Target, a phosphoesterase from Bacillota: MRILVVSDTHGDVYSLQQAVLQQPKAEVIIHLGDGASEASDLKFQYPNKAVLQVRGNCDWGNSLPIFGIQTIEGKRFFFTHGHAYHAKSGMLSLVMAARENHADVLLFGHTHLAVTDYENGLYIMNPGTLSGSGCGRKTYGIVDITPAGIVTNIMNLR

Starting design, a 63-residue minibinder: MKITIERDEEDVTAIIELDDGDEVELNFSFDASVSDDVITFRNKANGQVLRFSAEDGFEISHD

The predicted pose of the binder on its target:
């Protein structure tokens, strides 16, 4: 099972579409916020994929949740944009929330900085940004769930 | 098991197709090594180690 993780698209519809096309085997797409409109459009473009969304700090007027908890292939995901957990000030609140929810995987955005880490049974990932206004490399994440466990990677958009 | 390695200038990716149709895709902050019957991929960013062998199959560990 492959999960595509994207964040902070900030209206860059083309980059989001390229990430999905580069990962055609992803059955689940998780959008971590600051791009609610283009993320919602993916549900119509790819009706056979599960698209999960959370609310970013720029997603005003939306009914999206601040965080999500989902079990996918027996692995528990805690995912949030991270602004409500002060992600730009450190990881303490995010990691505490993920562990309180018994997560195997913590996904967050907001900082536009790609991160992959592992801490005491918790996989931690920020996919970076797919925004042309982000000024850096455009990146996304993948999570592969296998019988042997979880594999996480950050991918450059090509 | 099939391993495909692609290089596009500054990026190297490995696509590992498992026997049951599962797939793992690696981008490159990993180091690869081969010894006899074991292929090992090590992700420097998070310390994850992927081991592939004919006898033990696919195994995951952390440094």
């Amino acid at each position: 099972m492959r999960i595509l993780v994207v964040s902070d698209t900030h209206g860059d519809v083309y980059s989001l579409q390229q990430a999905v096309l580069q990962q055609p085997k992803a059955e689940v797409i998780i959008h971590l916020g600051d791009g609610a409109s283009e993320a919602s459009d993916l549900k119509f473009q790819y009706p056979n994929k599960a698209v999960l969304q959370v609310r970013g700090n720029c997603d005003w007027g939306n009914s999206l949740p601040i965080f999500g908890i989902q079990t996918i292939e027996g692995k528990r995901f805690f995912f949030t944009h991270g602004h409500a957990y002060h992600a730009k000030s450190g990881m303490l609140s995010l990691v505490m929330a993920a562990r309180e929810n018994h997560a195997d995987v913590l996904l967050f955005g907001h900082t536009h900085l790609a991160v992959t880490d592992y801490e005491n049974g918790l996989y931690i990932m920020n996919p970076g940004t797919l925004s042309g206004s982000g000024c850096g490399r455009k990146t996304y994440g993948i999570v592969d769930i296998t019988p042997a466990g979880i594999v996480t990677n950050i991918m450059n958009l090509r | 098991m099939k391993i495909t390695i692609e290089r596009d200038e500054e990026d190297v990716t490995a696509i590992i197709e498992l026997d049951d149709g599962d797939e793992v895709e690696l981008n490159f902050s990993f180091d690869a090594s081969v010894s006899d019957d074991v292929i090992t991929f090590r992700n420097k960013a998070n310390g994850q180690v992927l081991r592939f062998s004919a006898e033990d199959g696919f195994e995951i560990s952390h440094d």

The site consists mainly of the target's strands. Thr146, Ala148, Gly149 and Val151 offer a surface of small side chains, Ile142 and Met155 a hydrophobic patch, and Arg2 and Lys25 positive charge, while Thr116, Tyr123, Thr152 and Asn153 provide hydrogen-bond partners. All structures and binding outcomes described here come from computation rather than experiment. Substitutions are always in the binder, and each variant is compared with its parent, the best design up to that point.

The Gln48Ser and Leu50Met changes in strand 6 seem to hurt predicted binding badly. In the parent, Gln48 hydrogen-bonds to target Tyr123 and the Ile150 backbone, and Leu50 rests on target Val151. Serine may be too short to replace glutamine, but the variant cannot be placed reliably on the target, and neither substitution can be singled out.

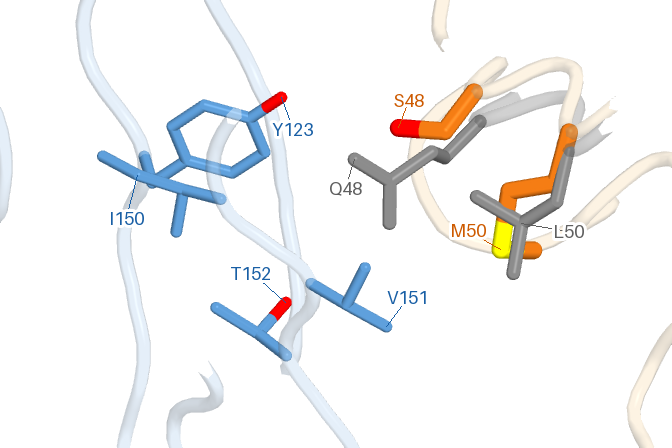
Gln48Ser and Leu50Met, with old side chains in gray, new ones in orange, and target Tyr123, Ile150 and Val151 in blue. Here and below, any dashes link polar atoms that lie close in one sampled model; some don't hold up in repeat predictions, and the text doesn't count them.

For Glu9Asp, Glu10Asp and Val24Ile, the predicted outcome is essentially unchanged affinity. Loop positions 9 and 10 make no persistent contact before or after. On strand 3, isoleucine keeps valine's contact with target Val151 and adds Thr146, without evident benefit. The parent is retained.

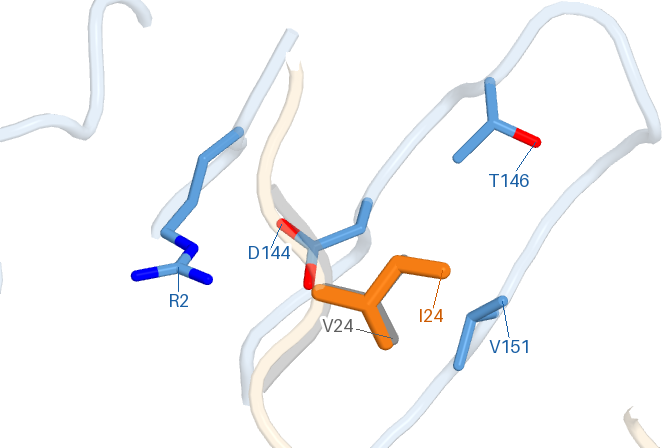
Val24Ile near target Asp144, Thr146 and Val151.

Carrying Glu25Met in strand 3, the binder is predicted to bind much like the parent. Glutamate's salt bridge to target Arg2 and hydrogen bond to target Gln23 give way to packing against those residues, while contacts with target Ile142 and Met155 persist. The exchange appears to be even, and it is not adopted.

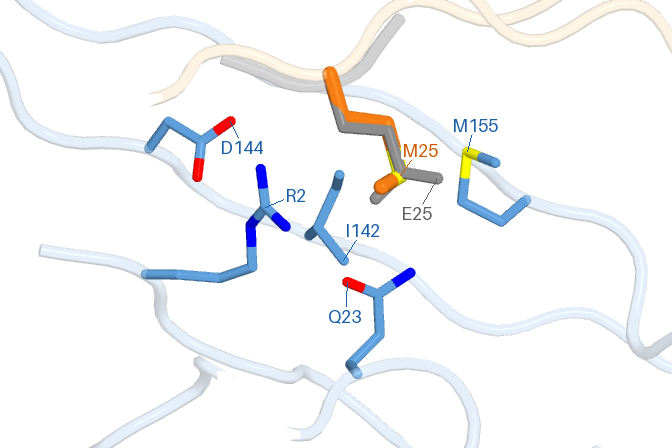
Glu25Met among target Arg2, Gln23, Ile142 and Met155.

The Val24Lys, Asn46Tyr and His62Val changes seem to weaken modelled binding greatly, and no dependable complex emerges. Lysine brings charge to where valine met target Val151. The other substitutions replace loop residue Asn46 and strand 7 residue His62, which hydrogen-bond to target Thr152 and Tyr123, respectively. Any of these could be responsible.

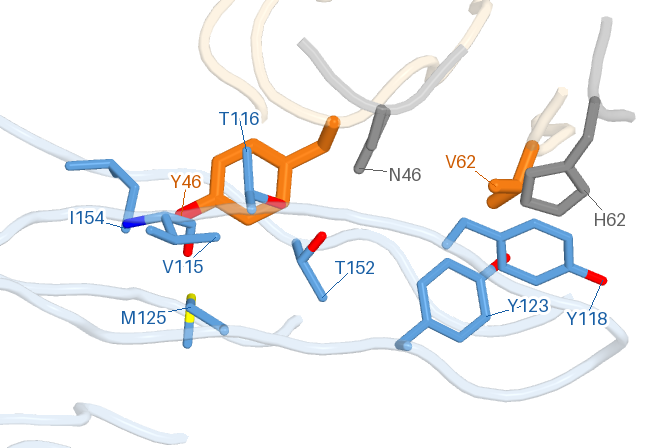
Asn46Tyr and His62Val, overlaid on the parent's pose, near target Thr116, Tyr118, Tyr123 and Thr152.

For Val24Leu, Glu25Met and Phe30Trp, the prediction is a gain of affinity. Leu24 reaches target Asp144 as well as Val151, and Met25 lies against target Ile142. Whereas loop residue Phe30 has no lasting contact, the larger Trp30 meets target Val151 and Asn153, and its indole NH allows a hydrogen bond to the latter. Binder Thr13 and Glu23 also gain hydrogen bonds to target Arg158 and Arg2, respectively. The credit cannot be divided, and all three substitutions enter the new parent.

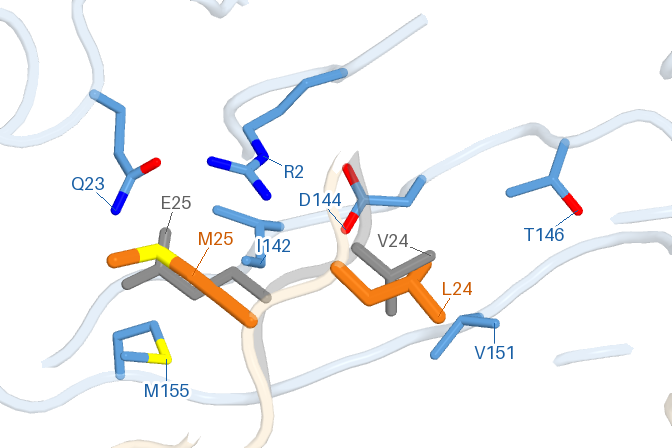
Glu25Met and Val24Leu with target Arg2, Ile142, Asp144 and Val151.

Carrying Asn46Gln and Asp63Glu, the binder is predicted to bind more strongly than the parent. The longer amide at loop position 46 keeps the hydrogen bond to target Thr152 and adds one to Thr116, a plausible source of the gain, since terminal residue 63 remains unengaged. Binder Asn27 gains a backbone hydrogen bond to target Asn153, although binder Trp30 and His62 lose some packing. Both substitutions are carried forward.

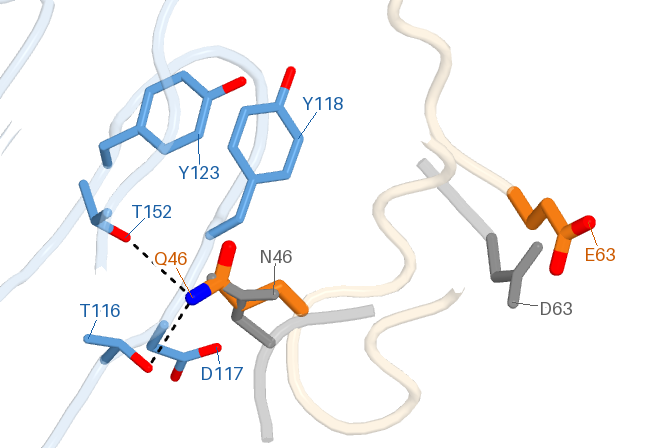
Asn46Gln and Asp63Glu, shown with target Thr116, Asp117 and Thr152.

The Ile60Leu change in strand 7 seems to reduce predicted affinity sharply. Isoleucine covers target Ala148 and Gly149, whereas leucine keeps only Gly149. Because these side chains are isomers, the loss suggests that shape matters here as well as hydrophobicity.

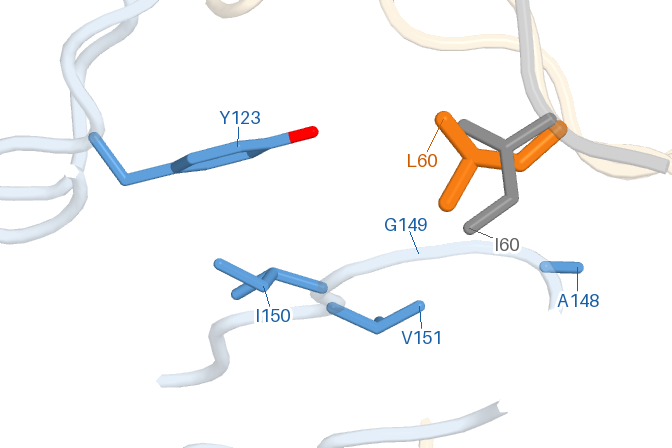
Ile60Leu beside target Ala148 and Gly149.

For Leu18Ile, Ile60Asn and His62Glu, the computed outcome is a large loss of affinity. In the parent, Leu18 on strand 2 only grazes target Thr146, so the likelier causes are a polar residue at position 60 and removal of the histidine that engages target Tyr118 and Tyr123. The variant's binding geometry is too uncertain to confirm this.

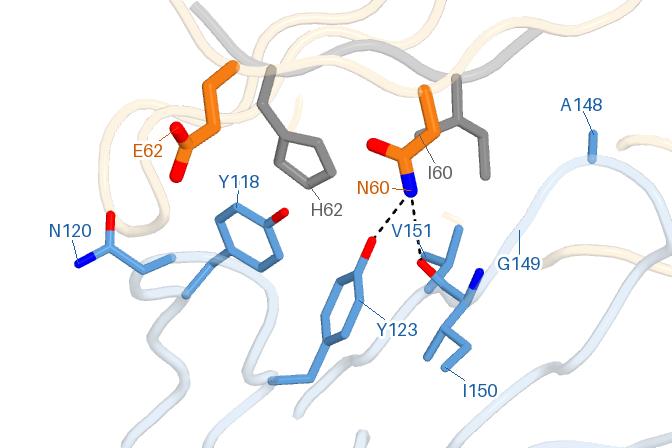
Ile60Asn and His62Glu near target Tyr118, Tyr123, Ala148 and Gly149.

Carrying Asp22Ser and Met25Glu in strand 3, the binder is expected to be far weaker than the parent. Ser22 loses aspartate's marginal contacts. Glu25 recovers its polar bonds to target Arg2 and Gln23 but gives up Ile142. That packing may matter more in this parent than in the starting design, where glutamate also reached Ile142 and matched methionine, although the serine could contribute.

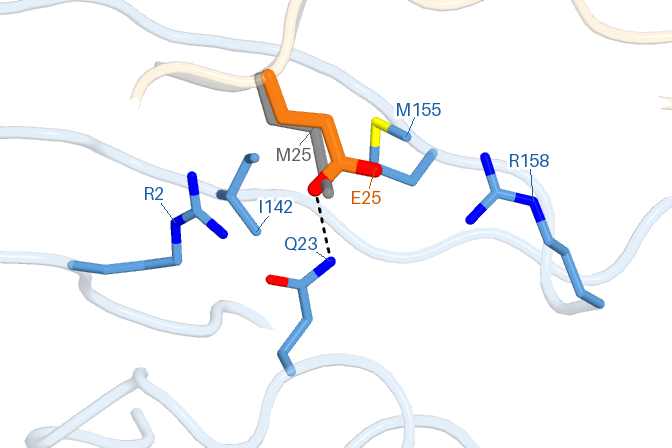
Met25Glu among target Arg2, Gln23, Ile142 and Met155.

The Asp22Leu and Leu24Met changes seem to cost a great deal of predicted affinity. Both new strand 3 side chains lean on target Thr146, but position 24 loses target Val151. Valine, isoleucine and leucine all hold that contact, suggesting that a branched aliphatic residue suits the position, though Leu22 may share the blame.

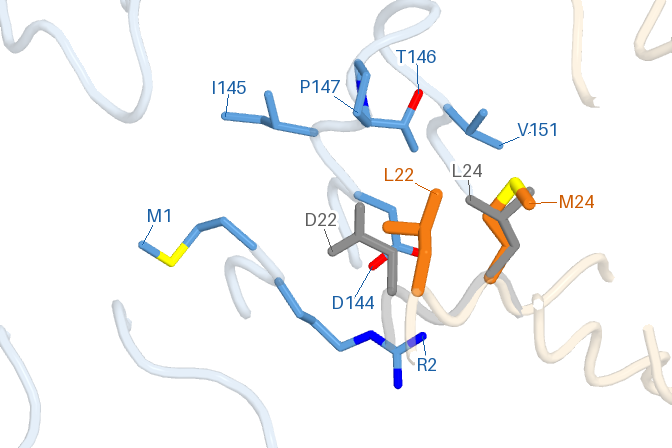
Leu24Met and Asp22Leu with target Asp144, Thr146 and Val151.

For Thr13Gln and Met25Glu, the predicted outcome is a steep fall in affinity. Position 13 on strand 2 loses its contact with target Met155. Glu25 trades packing against target Ile142 and Met155 for polar bonds, including a salt bridge to target Arg2, while binder Glu23 loses its own bridge to that arginine. Hydrophobic contact thus appears to be sacrificed with no net gain in charge pairing.

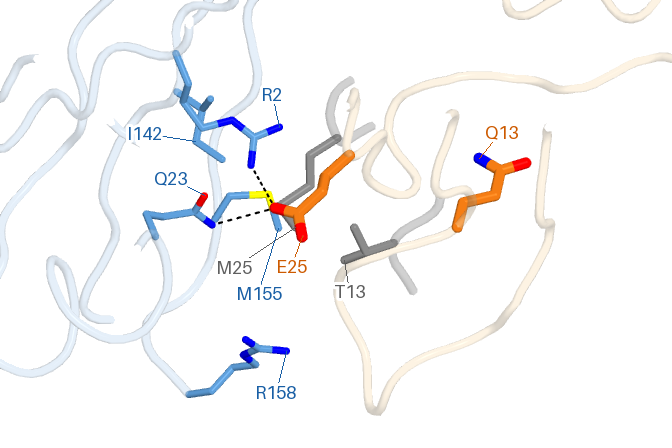
Met25Glu and Thr13Gln near target Arg2, Ile142 and Met155.

Carrying Ile60Lys, the binder is modelled as much weaker than the parent. Lysine retains contact with target Ala148 and Gly149, adds Val151 and hydrogen-bonds to Tyr123. However, binder Gln48 loses its bonds to target Tyr123 and the Ile150 backbone. The new contacts apparently displace more valuable ones, and partial burial of a charge may add to the cost.

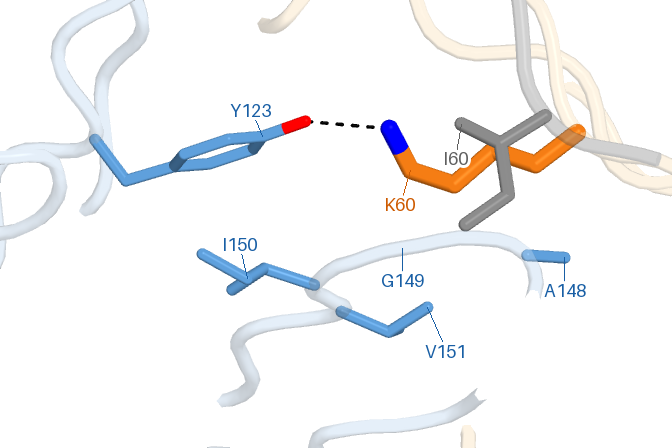
Ile60Lys with target Tyr123, Ala148, Gly149 and Ile150.

The Phe58Ile change in strand 7 seems to hurt predicted binding. The phenyl ring spans target Thr146 and Ala148, whereas isoleucine scarcely reaches Ala148. A broad side chain is probably needed to cover these small residues.

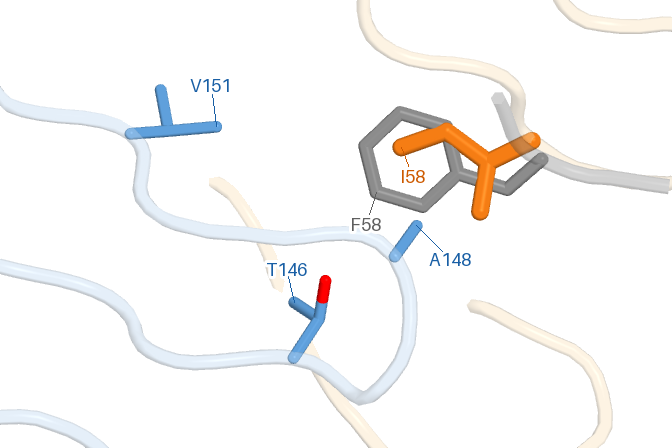
Phe58Ile beside target Thr146, Ala148 and Val151.

For Phe28Asn, the computed outcome is higher affinity. Neither residue at this loop position holds a stable contact with the target, so direct interactions do not explain the result. Neighbouring binder Asn27 gains packing against target Asn153, perhaps through an adjustment of the loop. This variant becomes the parent.

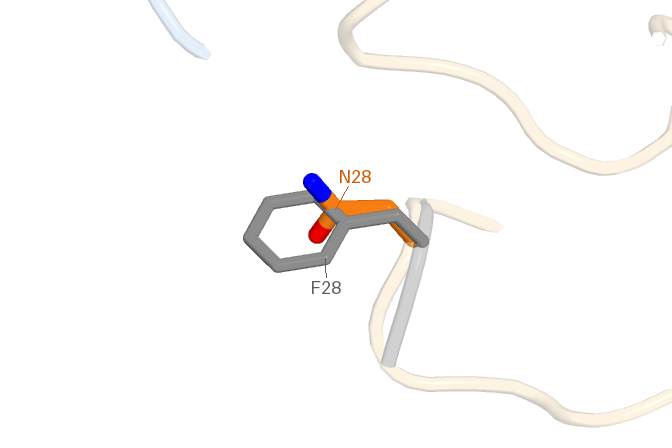
Phe28Asn, with no target residue near enough to be drawn.

Carrying Leu18Tyr, Gln46Leu and Ile60Thr, the binder is predicted to be far weaker than the parent. Tyr18 only brushes target Thr146, Leu46 cannot make glutamine's hydrogen bonds to target Thr116 and Thr152, and the smaller Thr60 loses target Gly149. Binder Trp30 also parts from target Val151. Several losses probably combine, despite some new contacts elsewhere.

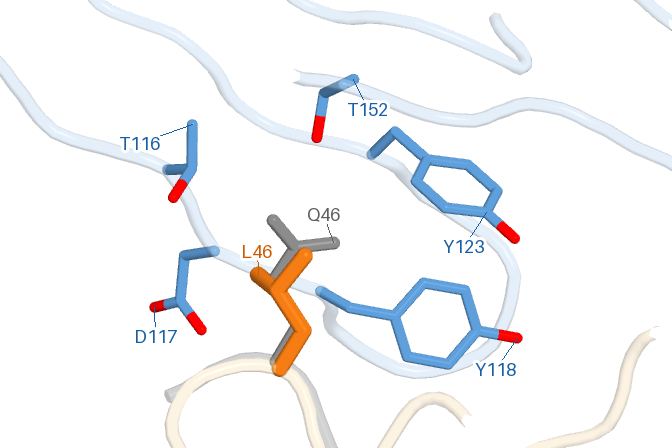
Gln46Leu near target Thr116, Asp117 and Thr152.

The Asp22Ser, Leu26Trp and Gln46Arg changes seem to impair modelled binding severely. Arg46 preserves glutamine's contacts and adds more with target Thr152, but Ser22 loses a hydrogen bond to the target Met1 backbone, and Trp26 on strand 3 finds no regular partner. Binder Asn27 loses its hold on target Asn153, which may mean that the bulky tryptophan disturbs the strand.

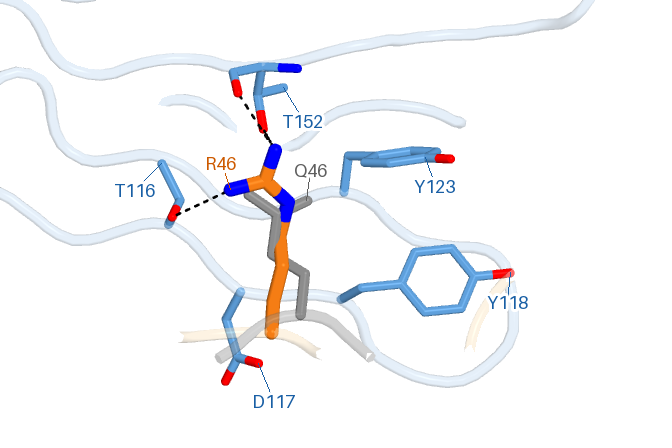
Gln46Arg with target Thr116, Asp117 and Thr152.

For Glu9Gly and Asp22Ser, the prediction is little change in affinity. Loop position 9 gives up only a glancing contact with target Arg158. The bond from position 22 to target Met1 disappears, possibly offset by new bonds from binder Asp11 to target Arg137 and from binder Met25 to target Asp144. Asp22Ser alone is therefore unlikely to explain the earlier losses. The parent stays.

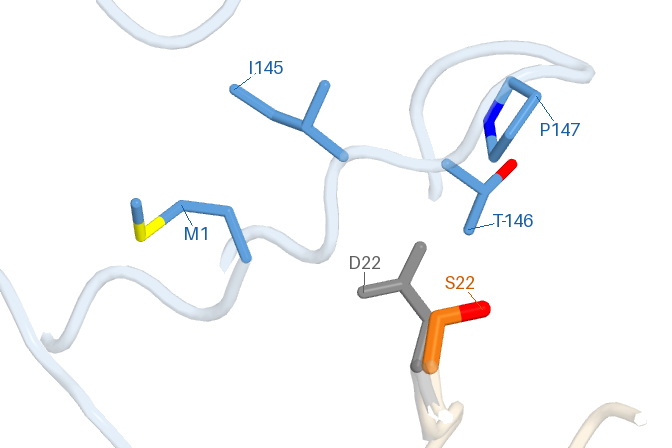
Asp22Ser near target Met1, Thr146 and Pro147.

Carrying Asp22Leu, Leu26His and Gln48Ile, the binder is expected to bind much less tightly than the parent. Ile48 lies against target Tyr118 and Tyr123 but cannot reproduce glutamine's hydrogen bonds, and Leu22 exchanges target Met1 for Thr146. His26 bonds to target Asn153 while binder Asn27 again loses its contacts there. The separate effects are unresolved.

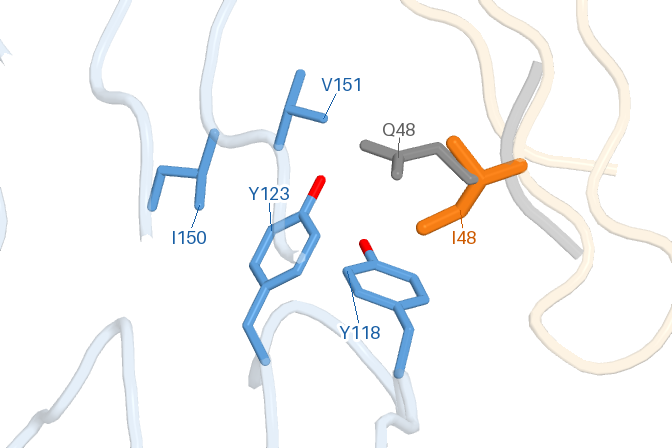
Gln48Ile among target Tyr118, Tyr123 and Ile150.

The Lys44Ile change seems to do little to predicted affinity. This loop position has no sustained contact with the target as either residue, consistent with the neutral result, and the substitution is not kept.

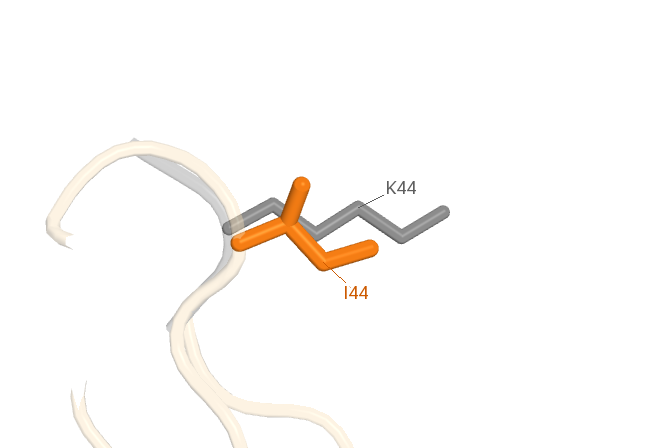
Lys44Ile, with no target residue close enough to appear.

The best design overall carries Val24Leu, Glu25Met, Phe28Asn, Phe30Trp, Asn46Gln and Asp63Glu. Its interface is modelled with confidence, and it is predicted to bind far better than the starting design.

Final sequence: MKITIERDEEDVTAIIELDDGDELMLNNSWDASVSDDVITFRNKAQGQVLRFSAEDGFEISHE

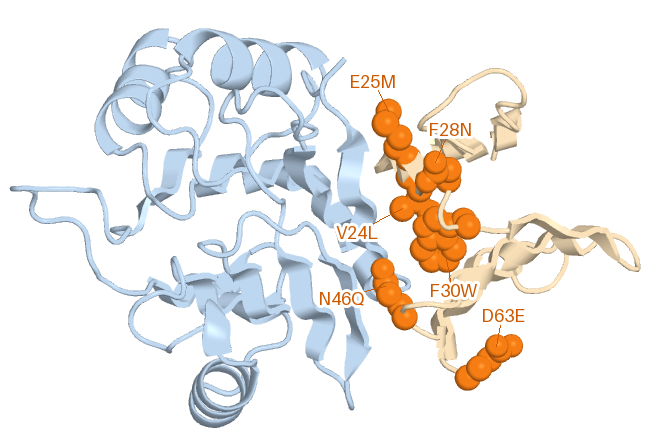
The final complex, with the target in pale blue, the binder in pale orange and side chains that differ from the start as orange spheres.

The predictions favor a binder whose strand 3 makes backbone hydrogen bonds to target Asn153 through positions 25 and 27, supported by well-fitted hydrophobic side chains. Binder Leu24, Trp30 and Leu50 gather around target Val151, Met25 covers target Ile142 and Met155, and Glu23 pairs with target Arg2 and Lys25. The clearest individual preferences are for phenylalanine at 58 and isoleucine at 60, over the target's small residues from Thr146 to Gly149, and for asparagine over phenylalanine at 28, apparently an indirect effect. The polar part of the site is best served by hydrogen-bonding side chains with sufficient reach: Gln46 for target Thr116 and Thr152, and Gln48 and His62 for target Tyr123.

The predictions disfavor reshaping or charging position 60 and shrinking position 58. On the less direct evidence of combined substitutions, they also argue against lysine or methionine at 24, a return to glutamate at 25, aromatic residues at 26, and loss of the hydrogen bonds at 46, 48 and 62. Loop positions 9, 10 and 44 appear tolerant, but the substitutions tried there bring no predicted gain.